A minibinder against an actinomycete AAA-type ATPase domain

The target was an ATPase AAA-type core domain-containing protein from Actinomycetes, and the sequence used may represent just one domain of it.

Target sequence: MGQRLGIAGALLGDPGVLMFDEPVNGLDPEGIVWVRTLMRALAAEGRTVLVSSHLMSEMAITADRLIIIGRGRLIAEGTVEAVLHGGSGSFVRARSPQVEQLAQVLEASGAGVTRPDRSGPNGTVRVTGLTADEVGEIARTNGLSLHELSTQHQTLEHRYMELTGESVDYRATDADLVPNRRAN

Starting binder, 66 residues: DPSNEKFPPVLEDPETGKPIGILAIRPPKDMKSAIKKFIKENDGVTKESVIEFLKEKYGLVLIPSN

Predicted starting complex, target first:
């Protein structure tokens, strides 16, 4: 309620650049939708709208571009899509009855290969550093069967953590290969 | 140390120490380079100092949290 009064007061000057400081912190889902709807409406009028947030995923669906600042520097800038897909955090899930040979040839091609968990179907691996098309072509060239092949998306929070140096290492972490560790 | 990823965080939640990001809808064309220059010219940049810089350069109006 008090935030809405602050918004109304700030808009009286018809500002061209607005910033919301942690606008969704402490709000219920209905309040979050209202704030996001308002930010879109303000931006659609031709204004620049900035949002500071540690809850990047909830805010990114309203943003055209990301500017990530942390650790004393500009970490990333670009469209939301480019930031999500420009890193090494996406992975390919592949399943093969020849999984050991598949892993070996993919690693020889420079890929990171890990087994995601023990509850998955036999012969499933996670591949980083290659696209699904590349994995498929390598498998074909080496006479290996693929029963599944798909690109898995990471979340924006995971991407943010990679860019800030707070990595989530889902390839063979030394501490514990817990099956339900976040895949991405 | 510019070669090390462990710079002091400029945008951190002071209670948790976690990084804070700034997301933009329709940013000014020069905002990336302006922020980059500001960070280069100032040690110990904080969320508050970035906000004050943006107020001075772009006339930013801040909507405070409750």

The site centred on largely hydrophobic target strands, V17 to D21, T48 to S53 and R65 to I69, flanked by helices bearing M56, M59 and Y160. The starting binder paired its strand around L23 with target V49 to S53, and its strand around V61 with target V17 to D21. All structures and effects on binding described here came from prediction, with no laboratory measurement behind them. Each trial altered the template, meaning the best design so far, which was initially the starting binder.

Trial 1 made L60Y in a binder loop, and predicted binding held steady versus the template. Tyrosine rested on target V17 and M19 as leucine had, although the pose shifted and contacts were traded elsewhere. The patch apparently accepted either large side chain, and leucine stayed.

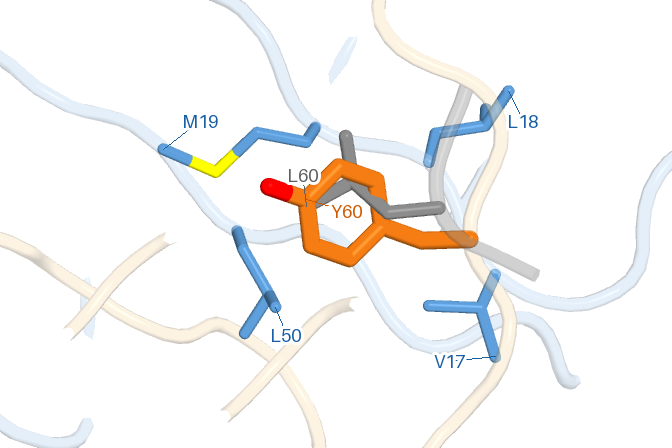
L60Y near target V17, L18, M19 and L50, with the old side chain gray, the new one orange and target residues blue. Each close-up shows one of several predicted models, with close polar atoms joined by dashes; some don't hold up in repeat predictions, and the text doesn't count them.

In trial 2, the L23A variant's predicted affinity seemed the same as the template's. In the binder's second strand, leucine had packed against target M56, A60, A63 and L66, whereas alanine reached only M59. The backbone hydrogen bond to target V51 survived, and binder A24 and I25 made new contacts, which may have offset the loss. The change was not kept.

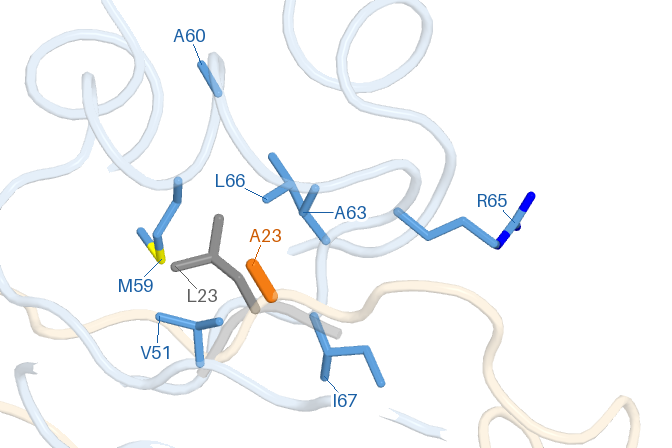
L23A with target V51, M59, A60, A63 and R65 to I67.

Trial 3 introduced P9L and R26N, and binding was predicted to improve. Position 9, in the binder's first strand, had no steady target contact with either residue. In the loop after the second strand, arginine had leaned on target A43. Asparagine instead hydrogen bonded to the backbone of A43 and R47, keeping the backbone bond to T48. A short amide plausibly suits these exposed backbone groups, but neither change was tested alone. Both entered the template.

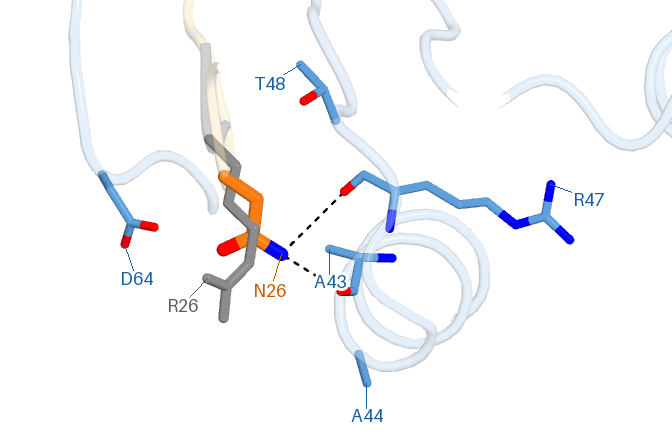
R26N with target A43, A44, R47, T48 and D64.

Y58W, in trial 4, was binding-neutral in the prediction. Both aromatic residues only grazed target V17 from the binder's second helix, so the larger ring evidently found little more to cover. Tyrosine was retained.

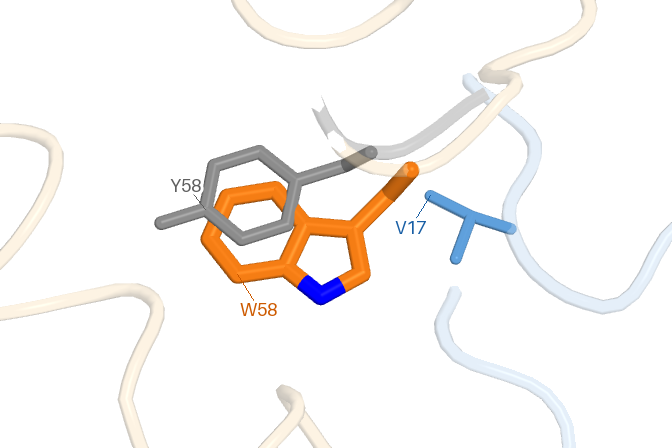
Y58W beside target V17.

With the template as the baseline, V61A and S65E in trial 5 left predicted affinity level. In the binder's third strand, alanine gave up valine's contact with target A10 but kept P15 and the backbone bonds to V17 and M19. In the tail, glutamate preserved serine's backbone bond to target D21, added contact with E22 and hydrogen bonded to N25, while binder N66 lost its own bond to N25. Neither change was adopted.

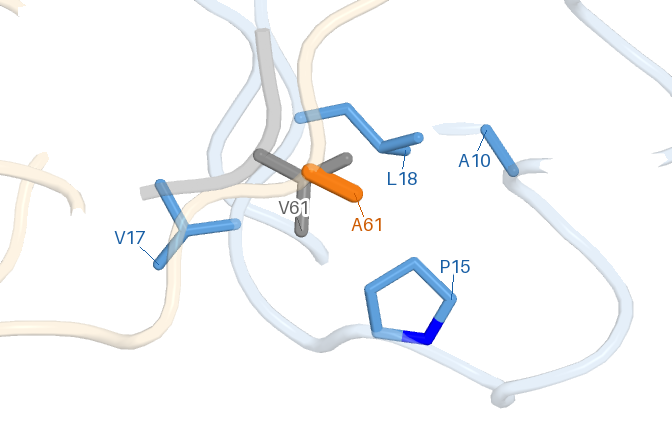
V61A with target A10, P15, V17 and L18.

Trial 6 made V10I, and predicted binding improved over the template. Valine, in the binder's first strand, had made no steady target contact. Isoleucine packed among target M56, M59, I68 and Y160, and its backbone hydrogen bonded to I67 and I69. That is more than one added methyl group could reach, so the likely explanation is that the strand settled against the target's strand edge, anchored in a hydrophobic pocket. The change was carried forward.

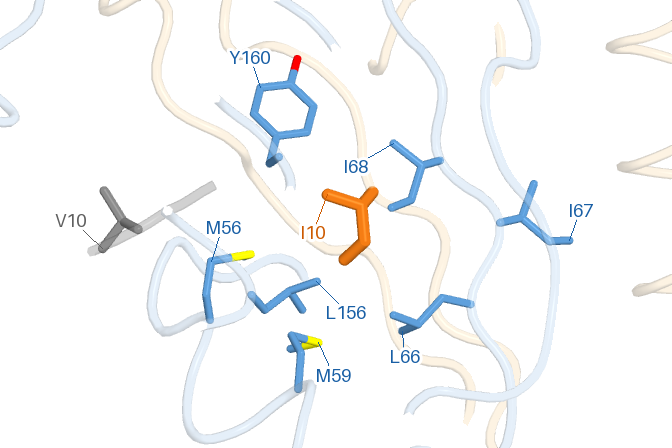
V10I with target M56, M59, L66 to I68, L156 and Y160, the old binder laid onto the new pose.

In trial 7, the G17N variant's computed affinity appeared to match the template's. Glycine, in the binder's second strand, had brushed target Y160 and M161, and asparagine merely brushed E166. The position seemed peripheral, and glycine stayed.

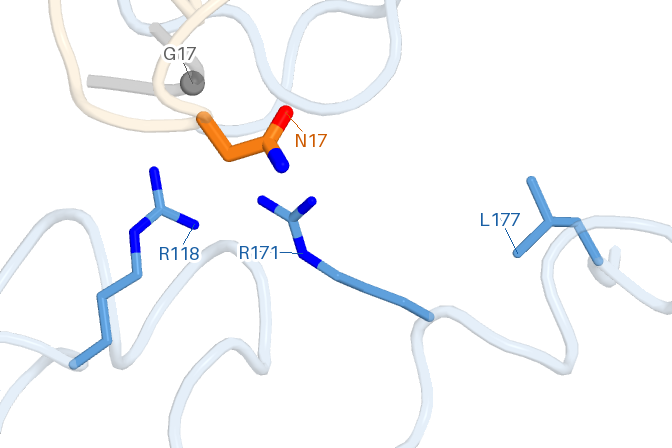
G17N with target R118, R171 and L177.

When trial 8 introduced E12K into the binder's first strand, binding was predicted to weaken. Glutamate had made a backbone hydrogen bond to target Y160, while lysine had no steady contact. The pose shifted, and binder P8 lost its packing on target A63 and L66 and its backbone bond to I67, with binder I22 and L23 taking those partners. The charge reversal may have unsettled the first strand, though no lost salt bridge accounted for it. It was dropped.

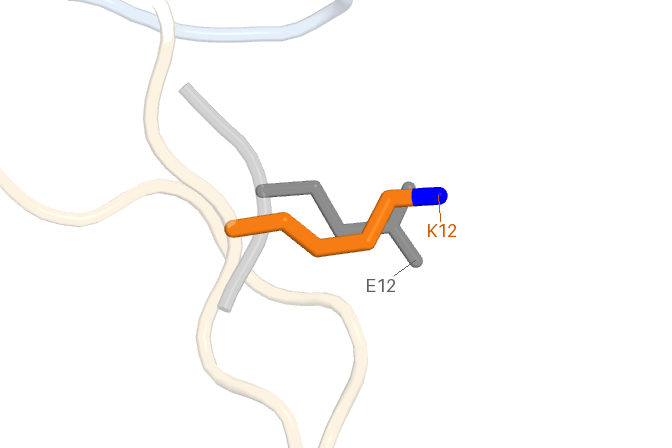
E12K, with the old binder laid onto the new pose and no target residue close enough to draw.

Trial 9 paired M31E with K36H in the binder's first helix, a large loss for predicted binding. Methionine had only skimmed target T48 and L50, and glutamate lay against hydrophobic I67. Lysine had packed on target I67 and E77 and formed a salt bridge with E77, whereas histidine touched L74 and made no bridge. The pose moved, again stripping contacts from binder P8. Either change could have contributed, and both were discarded.

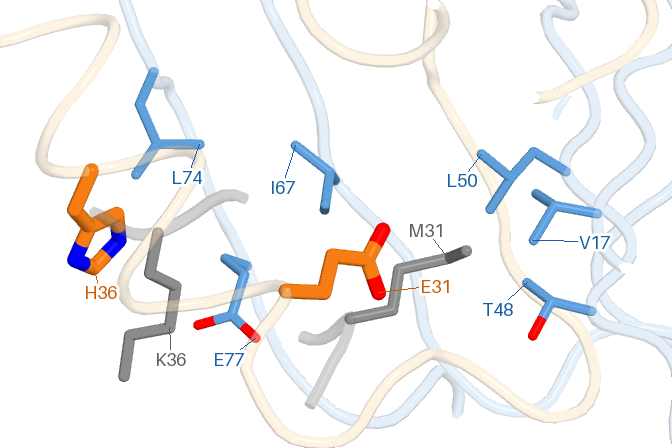
M31E and K36H with target V17, T48, L50, I67, L74 and E77.

Measured against the template's prediction, M31K alone in trial 10 lowered computed affinity sharply. Lysine just brushed target V17 and T48, much as methionine had brushed T48 and L50, so direct contacts did not explain the drop. Once more the pose shifted and binder P8 lost its hold. Since both variants with a charge at 31 fared badly, methionine may support the binder's fold or suit its greasy surroundings. It was kept.

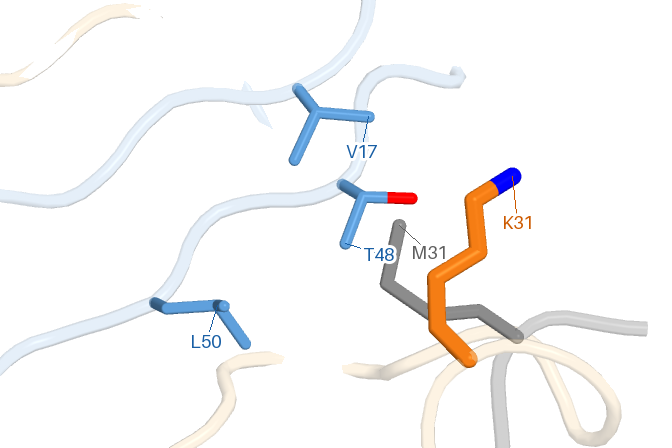
M31K with target V17, T48 and L50.

Trial 11 made N42Y and D43F in the loop between the binder's helices, and predicted binding was about unchanged. The original residues both grazed target G72. Tyrosine did likewise, and phenylalanine grazed R73. Neither ring found a real packing surface, and the template stood.

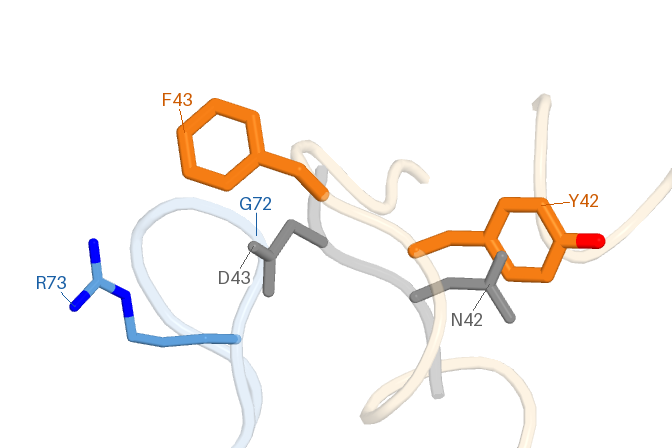
N42Y and D43F near target G72 and R73.

In trial 12, the variant with I22L and P27H seemingly had lower predicted affinity than the template. In the binder's second strand, leucine kept isoleucine's contact with target M19 but exchanged L50 for polar S52. Loop position 27 hardly met target T48 with either residue. Binder I63 and S65 also lost their backbone bonds to target D21. Isoleucine's branching may fit this strand better, although removing proline could also have mattered. Neither change was kept.

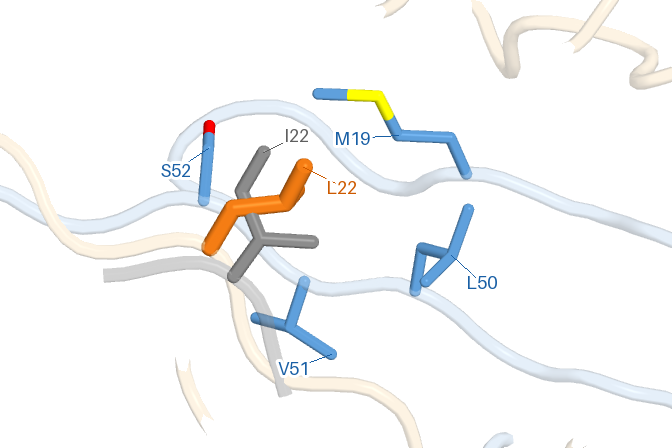
I22L with target M19, L50, V51 and S52.

With P8M and L11M introduced into the first strand in trial 13, binding was predicted to improve greatly. Proline had packed on target A63, R65 and L66, with a backbone bond to I67. Methionine packed on M59, A60 and L66 and made backbone bonds to both R65 and I67. Position 11 lay on target I69 before and after. Binder K6 gained a backbone bond to target R65, and binder I10 reached L66 and L156. Proline lacks a backbone NH, so replacing it plausibly extended the strand pairing, though L11M was not tested separately. Both changes joined the template.

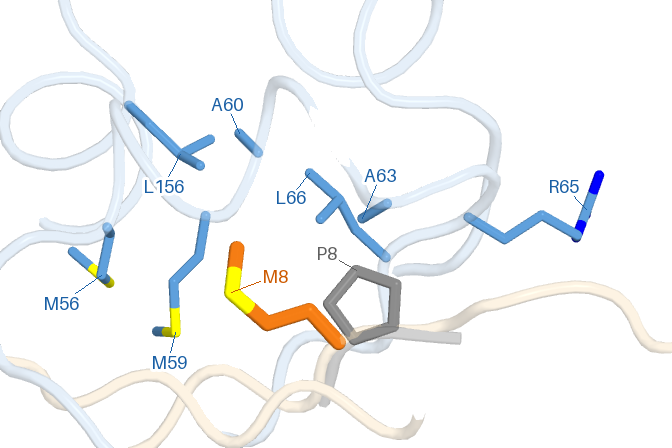
P8M with target M56, M59, A60, A63, R65, L66 and L156.

L23Y, in trial 14, was a loss for predicted binding. Leucine had by now been packing on target M59, T62 and A63. Tyrosine kept M59 and the backbone bond to V51, but lay against V51 in place of T62 and A63. Binder K6 also lost target T62, and binder N26 its bond to A43. Since alanine had been tolerated on an earlier template, excess bulk seemed the likelier problem. Leucine remained.

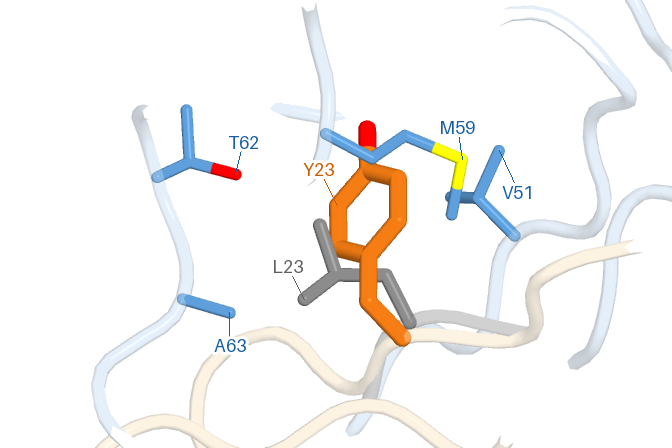
L23Y with target V51, M59, T62 and A63.

Relative to the template, V61A alone in trial 15 kept predicted affinity at baseline. Alanine retained valine's contact with target P15 and its backbone bonds to V17 and M19. As in trial 5, the position appeared to work mainly through its backbone. The change was not taken up.

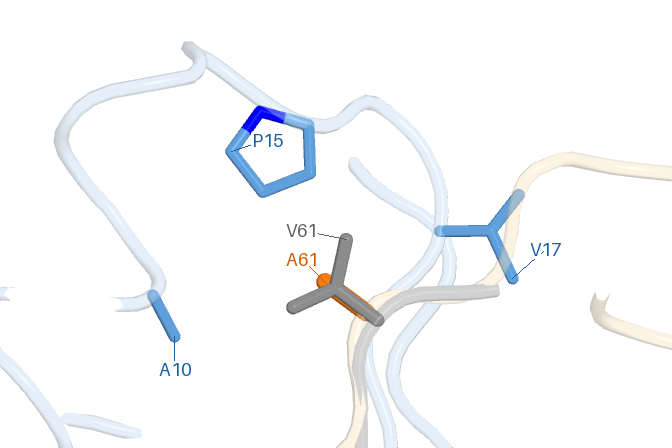
V61A with target A10, P15 and V17.

Trial 16 made M8L and N66Q, and predicted binding held level with the template. Leucine lost target A60 but kept M59, L66 and the backbone bonds to R65 and I67, consistent with position 8 needing a hydrophobic residue with a free backbone NH. At the binder's end, asparagine had packed on target Q3 and hydrogen bonded to the N25 backbone, while glutamine only skimmed G2 and Q3. Neither was adopted.

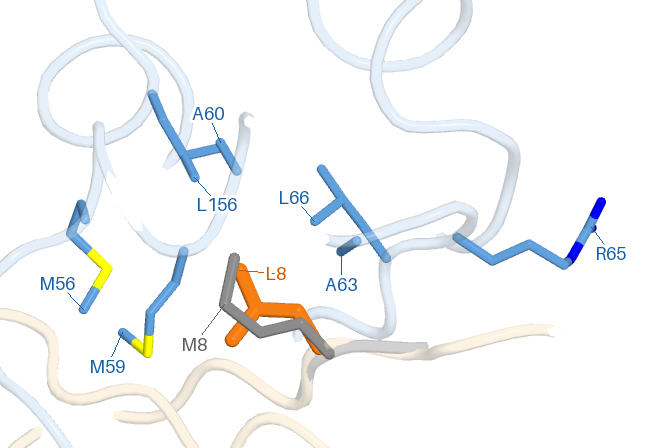
M8L with target M56, M59, A60, A63, R65, L66 and L156.

In trial 17, the variant with I22W and L23V appeared to have lower predicted affinity than the template. Like leucine before it, tryptophan at 22 kept target M19 but traded L50 for S52. Valine at 23 kept M59 and the backbone bond to V51 but no longer reached T62 or A63. Binder A24 lost target L50 too. The two effects could not be separated, and both changes were discarded.

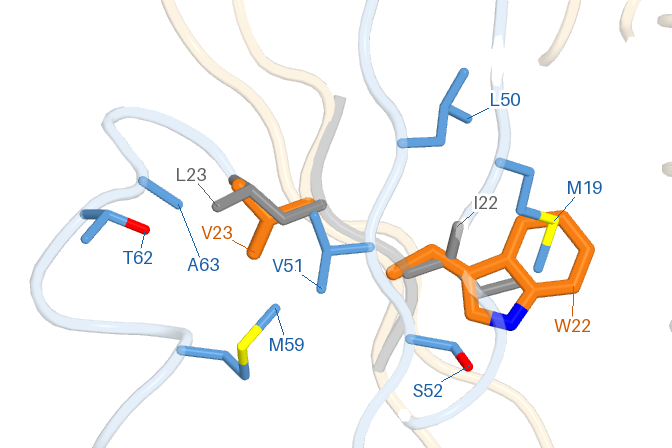
I22W and L23V with target M19, L50 to S52, M59, T62 and A63.

The best design overall was that of trial 13, carrying P8M, P9L, V10I, L11M and R26N. It was predicted to bind far better than the start, with a confidently modelled interface.

Final binder: DPSNEKFMLIMEDPETGKPIGILAINPPKDMKSAIKKFIKENDGVTKESVIEFLKEKYGLVLIPSN

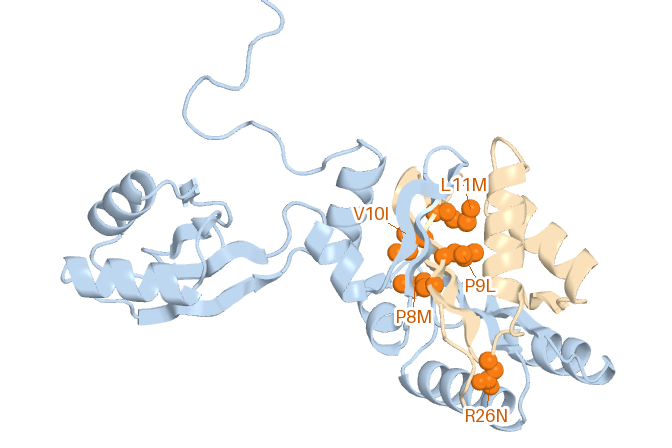
The whole final complex, with the target pale blue, the binder pale orange and side chains that differ from the start as orange spheres.

The predictions favored a binder that paired backbones with the target's strands at R65 to I69, V49 to S53 and V17 to D21. On the binder's first strand, they favored methionine or leucine at 8, against target M59 and L66, and isoleucine at 10, in the pocket of target M56, I68 and Y160. On the second, they favored isoleucine at 22 over target M19 and L50, a nonpolar residue no bulkier than leucine at 23, and possibly asparagine at 26 for the nearby target backbone. Binder K36 bridging to target E77, and binder I63 on target I7, A10 and F20, were also part of the preferred interface.

The predictions argued against a charge at binder 31, lysine at 12 and tyrosine at 23 and, less certainly because those changes came in pairs, against proline at 8 or replacing I22 or K36. Larger side chains at binder 17, 42, 43, 58 and 60 brought no predicted benefit, and 61 tolerated alanine.